# Designing a minibinder against RaiA

The target is the ribosome-associated translation inhibitor RaiA from Eisenbacteria bacterium, possibly one domain of it: MEITISSRKFKLDPELRDHAEKRISKFTRYLEPIQEAHLVLAQEKYRQIAEISIRAAGMDLVSREQTTDMASSIDRVCDRVERQIKKVAARMKTRKSATKTIPAGSLVAEDDLHDLEVEEEFAPVVVRTNRYVKELLTVEDAINHLRDRDWDFLMFQNSRSGKVAVVYHRDDGNFGLVEPE

The starting design is a 72-residue minibinder: SPDYEIFTKEQIAQLLDAFQRLLDIDPELREALQDRLEYIRSSDLSVEEYSEDIHIFAMRIQAIIRARRRRQ

The site centres on target strands bearing the hydrophobic Phe153, Met155, Val164, Val166 and Val178, with the charged Arg131, Asp150 and Asp152 nearby. The binder meets it mainly through helices 1 and 3.

Every verdict on binding here is a prediction drawn from a modelled interface, so structures and outcomes alike are computed, not measured. Each mutant is made from, and compared with, the best design so far, called the baseline. Mutations are always in the binder.

## Arg21Leu + Gln62Asn

Problem: What happens when helix 1 loses a charge and an amide in helix 3 is shortened?

Solution: The mutant scores below the baseline. Leu21 still touches target Val178 but gives up arginine's salt bridge to Glu181. Asn62 keeps the hydrogen bonds to the target backbone at Asp152 and Phe153 but loses Arg131. The binder shifts, and its Asp17 lets go of the target's tail. Either mutation could be responsible.

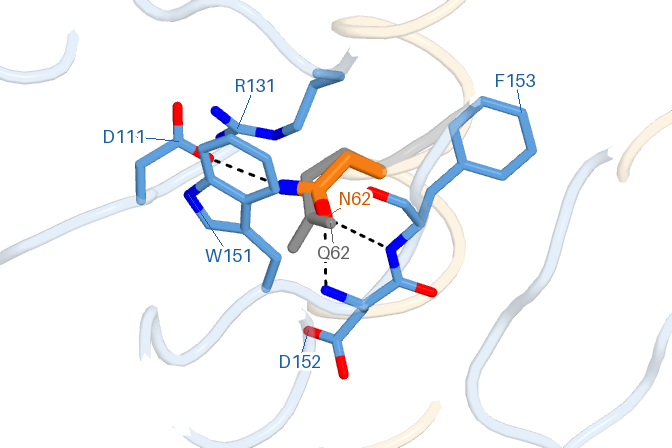
Gln62Asn near target Arg131, Asp152 and Phe153, with the old side chain gray, the new one orange and target residues blue. Here and below, any dashes link polar atoms that lie close in one sampled model; the text follows the consensus of the predictions, so the two can differ.

## Asp3Ala + Ile61Met

Problem: How does the binder respond to a trimmed loop residue and a more flexible side chain in helix 3?

Solution: The predicted effect is strongly negative. In the baseline, Asp3 only grazes target Val126 and Asn130, while Ile61 rests on target Phe153. The mutant cannot be placed reliably, so a poorer fit against that ring is only a guess.

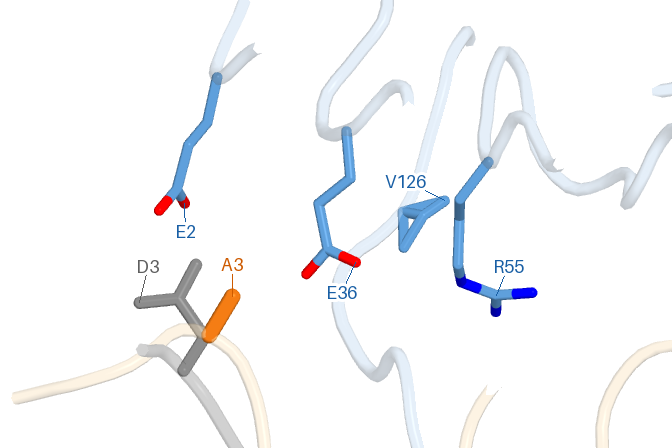
Asp3Ala, shown with target Glu36, Arg55 and Val126.

## Leu22Phe + Arg69Ser

Problem: What follows from a ring at position 22 and a small polar residue at 69?

Solution: This pair is expected to hurt badly, and no dependable binding arrangement emerges. Baseline Leu22 fits against target Tyr168 and Val178, where a ring may be too bulky. Serine also cannot reproduce Arg69's salt bridge to target Asp152.

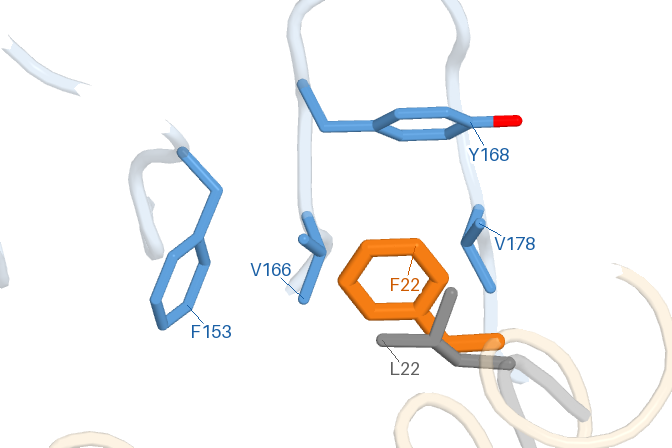
Leu22Phe beside target Phe153, Val166, Tyr168 and Val178.

## Glu5Ile + Gln14His

Problem: Suppose a loop acid turns hydrophobic and a helix 1 amide becomes a ring: what then?

Solution: The mutant scores far below the baseline, and its placement is uncertain. Before the change, Glu5 lies against target Tyr132 and Lys134, and Gln14 hydrogen-bonds to the backbone of target Val164. Histidine may miss that bond's geometry, though the two effects cannot be separated.

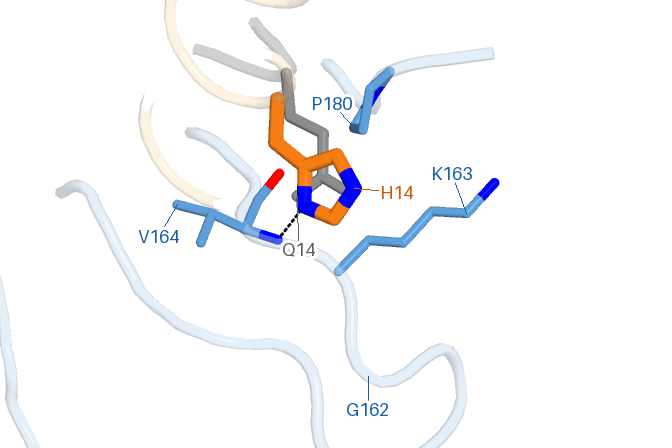
Gln14His with target Lys163, Val164 and Pro180.

## Glu52Asn + Gln62Arg

Problem: What does a more positively charged helix 3 do here?

Solution: It is expected to hurt considerably. Asn52 drops the salt bridge to target Arg8. Arg62 finds one with target Asp60, but abandons glutamine's backbone hydrogen bonds and approaches the target's positive Arg131. The shifted binder also loses some packing on target Phe153 and Met155, probably more than new charge pairs can repay.

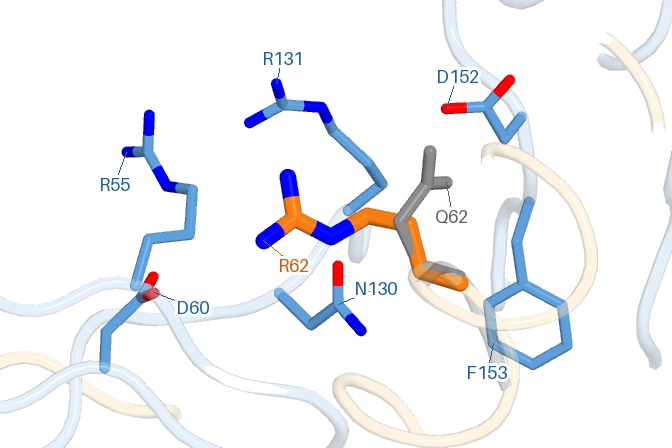
Gln62Arg among target Asp60, Arg131, Asp152 and Phe153.

## Phe7His + Leu22Ala

Problem: What if one hydrophobic residue becomes more polar and another smaller?

Solution: The predicted effect is large and negative. Baseline Phe7 leans on target Tyr132, and Leu22 on target Tyr168 and Val178. Both replacements offer less nonpolar surface to bury, a plausible cause, though there is no trustworthy mutant complex to inspect.

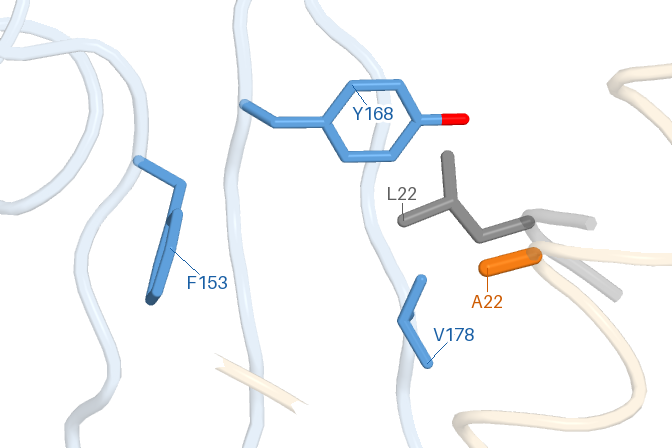
Leu22Ala with target Phe153, Tyr168 and Val178.

## Ala18Val + Gln62Asn

Problem: How does the shorter amide fare alongside a larger residue at 18?

Solution: This mutant scores above the baseline and replaces it. Where alanine only brushes target Val166, Val178, Glu179 and Pro180, valine packs against them. Asn62 preserves the backbone hydrogen bonds, although the binder shifts and its Arg66 loses a salt bridge to target Asp150. Since Gln62Asn also appears in a lower-scoring pair, filling the space at 18 is the likelier benefit.

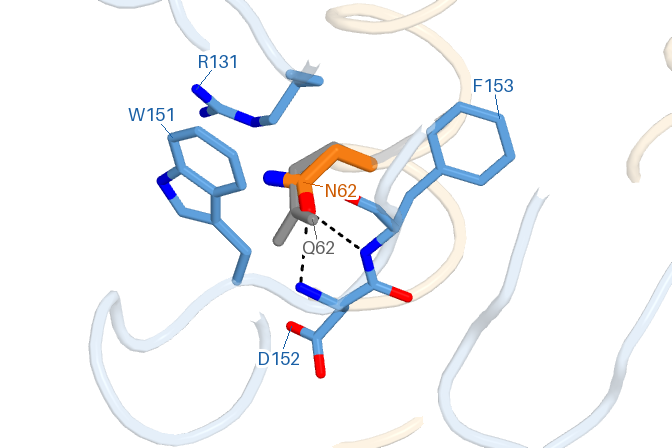
Gln62Asn beside target Arg131, Trp151, Asp152 and Phe153.

## Asp3Asn + Arg21Trp

Problem: With Val18 and Asn62 in place, what comes of trading two charges for an amide and an indole?

Solution: The trade is expected to hurt severely, leaving no convincing complex. Baseline Asp3 hardly reaches the target, whereas Arg21 pairs with target Glu181. Tryptophan's bulk and lack of charge may suit that acidic tail poorly.

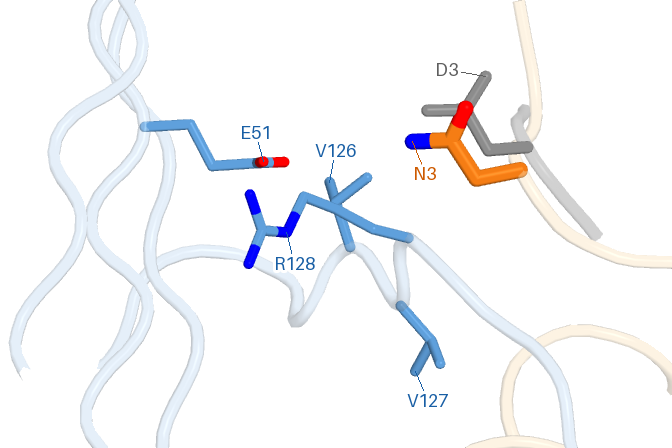
Asp3Asn with target Val126, Val127 and Arg128.

## Val18Phe + Met59Leu

Problem: What happens if position 18 grows again while position 59 becomes branched?

Solution: The result scores far below the baseline and cannot be positioned with confidence. Val18 already sits against target Val166, Val178 and Pro180, so phenylalanine may overfill the space. Replacing Met59, which touches target Asp60, could also contribute.

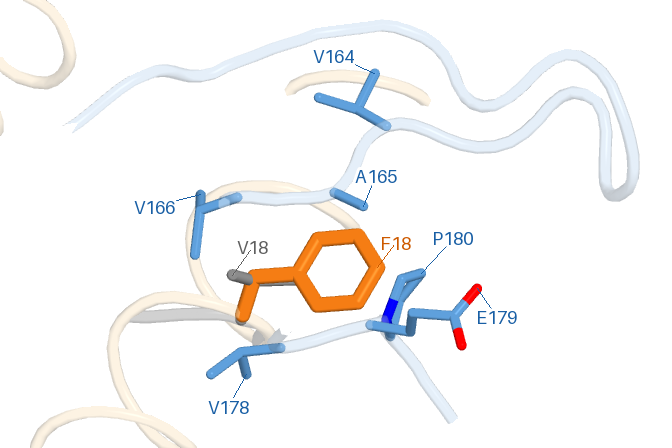
Val18Phe among target Val166, Val178, Glu179 and Pro180.

## Met59Asn + Arg69Leu

Problem: How does helix 3 fare with a polar residue at 59 and a nonpolar one at 69?

Solution: The predicted effect is positive, and both mutations join the baseline. Asn59 leaves target Asp60 to touch Val127 and hydrogen-bond to Arg131, a natural partner for an amide oxygen. Leu69 stays on target His169 without arginine's bridge to Asp152. As the binder moves, its Arg66 regains target Asp150, while its Arg21 loses the bridge to target Glu181. The new bonds may outweigh the losses.

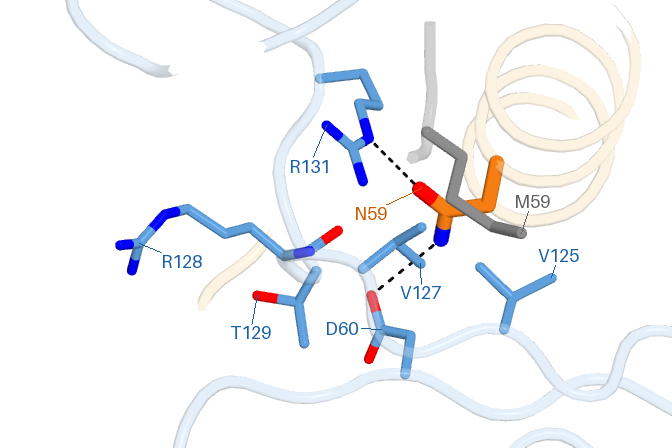
Met59Asn with target Asp60, Val127, Thr129 and Arg131.

## Tyr4Phe + Ala32Gly

Problem: What is the effect of removing a hydroxyl from the loop and a methyl from helix 2?

Solution: The predicted effect is about neutral, so the baseline stays. Tyr4 skims target Asn130, while Phe4 has no lasting contact, nor does either residue at 32. Binder Arg21 recovers its salt bridge without evident benefit.

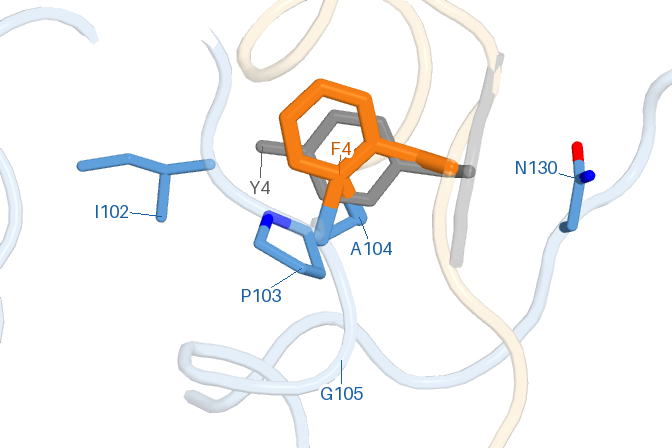
Tyr4Phe, shown with target Ile102, Pro103 and Asn130.

## Asp17Glu + Leu69Glu

Problem: What do glutamates at these two positions bring?

Solution: They are expected to hurt. Glu17 keeps the hydrogen bond to the backbone of target Glu181 and adds contact with Pro180. Glu69, however, loses leucine's packing on target His169 and sits near the acidic Asp152, making repulsion a reasonable explanation.

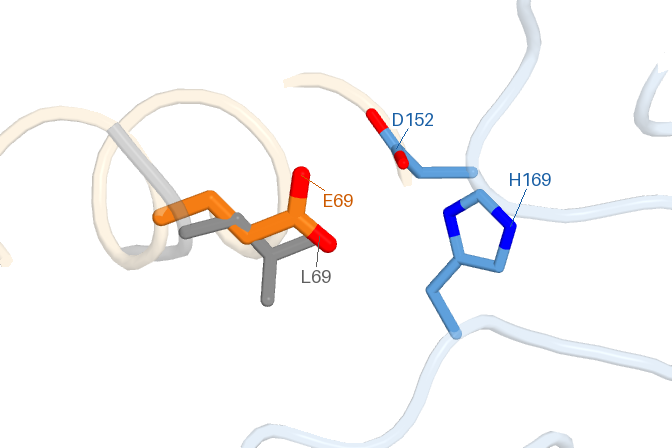
Leu69Glu beside target Asp152 and His169.

## Leu15Phe + Arg60Phe

Problem: What happens when helices 1 and 3 each receive a phenylalanine?

Solution: The pair is expected to help, and it becomes the baseline. Phe15 retains leucine's contacts with target Met155 and Val164 and also reaches Tyr132. Phe60 rests on target Val62 and removes a positive charge from beside target Arg64. Binder Asp17 also settles onto target Pro180. Broader packing and relieved repulsion may both contribute.

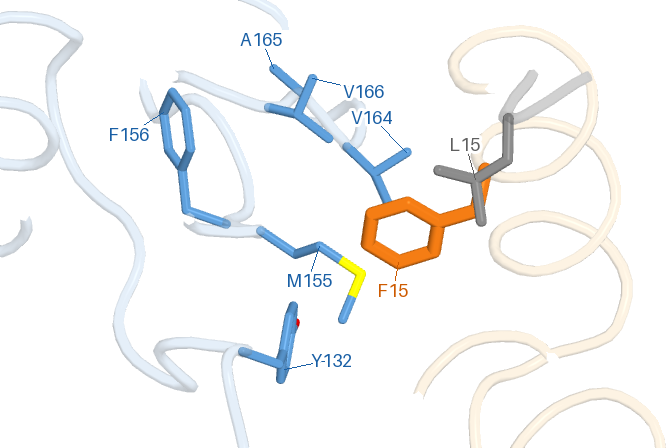
Leu15Phe among target Tyr132, Met155 and Val164.

## Phe19Tyr + Glu52Ile

Problem: How does adding a hydroxyl at 19 and removing the acid at 52 play out?

Solution: The mutant scores about level with the baseline and is not kept. Tyr19 holds target Phe153 but loses Met155. Ile52 has no stable contact, but ends a like-charge approach to target Glu36. Helix 3 gains packing on target Pro124 and Val126 and loses some on Met155, so the changes may cancel.

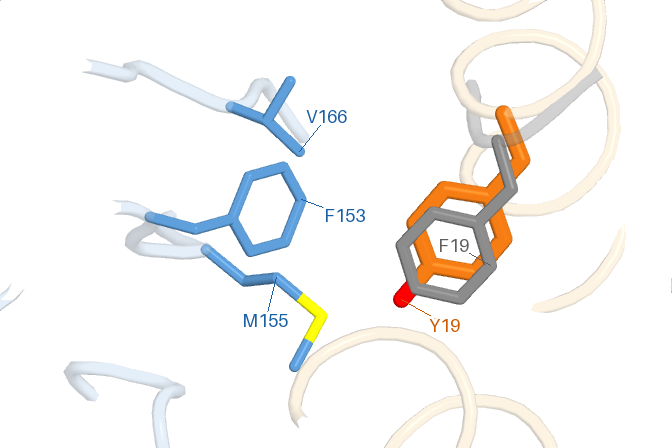
Phe19Tyr with target Phe153, Met155 and Val166.

## Ser1Ala + Phe15Tyr

Problem: What if the first residue loses a hydroxyl and the ring at 15 gains one?

Solution: Here the predicted effect is negative. Ala1 gives up only a faint touch on target Arg128. Tyr15 keeps target Met155 and Val164 and hydrogen-bonds to the backbone of Phe156, but leaves Tyr132. The new bond may not make up for that aromatic contact.

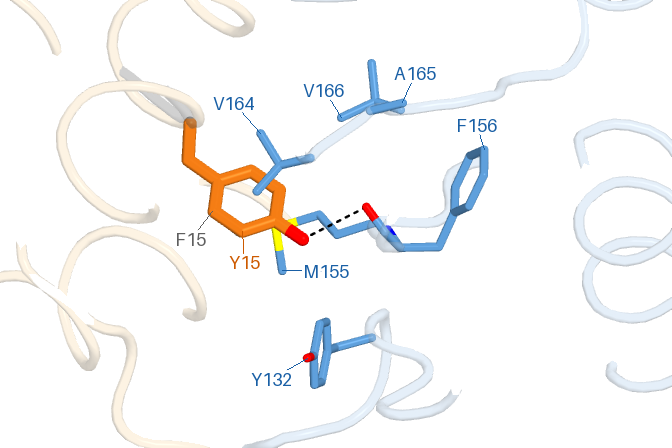
Phe15Tyr beside target Tyr132, Met155, Phe156 and Val164.

## Phe15Leu + Arg21Lys

Problem: What results from returning to leucine at 15, with lysine at 21?

Solution: This combination scores below the baseline. Lys21 keeps arginine's hydrogen bond to the backbone of target Glu179 and adds contact with Val178. Leu15 holds target Met155 and Val164 but not Tyr132, and binder Asp17 slips off target Pro180. Losing target Tyr132 again suggests that this contact matters, though no mutant isolates it.

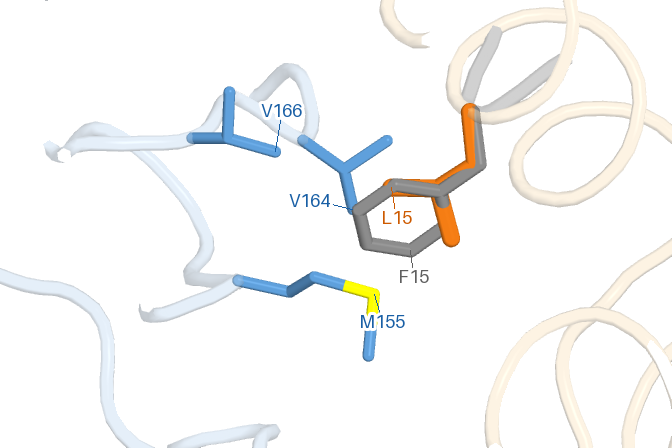
Phe15Leu with target Met155, Val164 and Val166.

## What this target wants from a binder

The best design carries Leu15Phe + Ala18Val + Met59Asn + Arg60Phe + Gln62Asn + Arg69Leu. It scores far above the start, with a confidently predicted interface.

Its sequence is: SPDYEIFTKEQIAQFLDVFQRLLDIDPELREALQDRLEYIRSSDLSVEEYSEDIHIFANFINAIIRARLRRQ

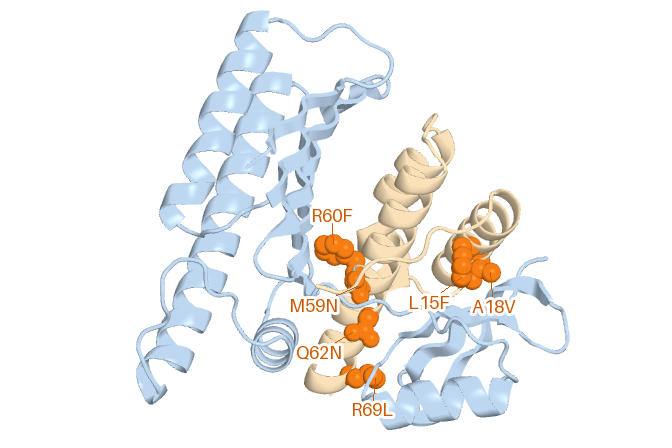
The whole final complex, with the target pale blue, the binder pale orange and side chains that differ from the start as orange spheres.

Because mutations come in pairs, preferences at single positions are inferences. On helix 1, the predictions favor hydrophobic side chains of well-matched size: phenylalanine at 15 spanning target Tyr132, Met155 and Val164, valine at 18 against target Val166 and Val178, and leucine at 22 beside target Tyr168. Binder Phe19 and Ile61 cover target Phe153, and binder Phe60 covers target Val62.

Around this core they favor neutral amides, with binder Gln14 and Asn62 bonding to the target backbone, and Asn59 and Asn62 to target Arg131. Binder Arg66 and Arg68 meet the target's acidic Asp150, Asp152 and Asp171, while binder Arg21 lies along the target's tail and Leu69 rests on target His169.

The predictions disfavor large rings at binder positions 18, 21 and 22, alanine at 22, tyrosine at 15, and charges placed beside their like, such as arginine at 62 near target Arg131 or glutamate at 69 near target Asp152.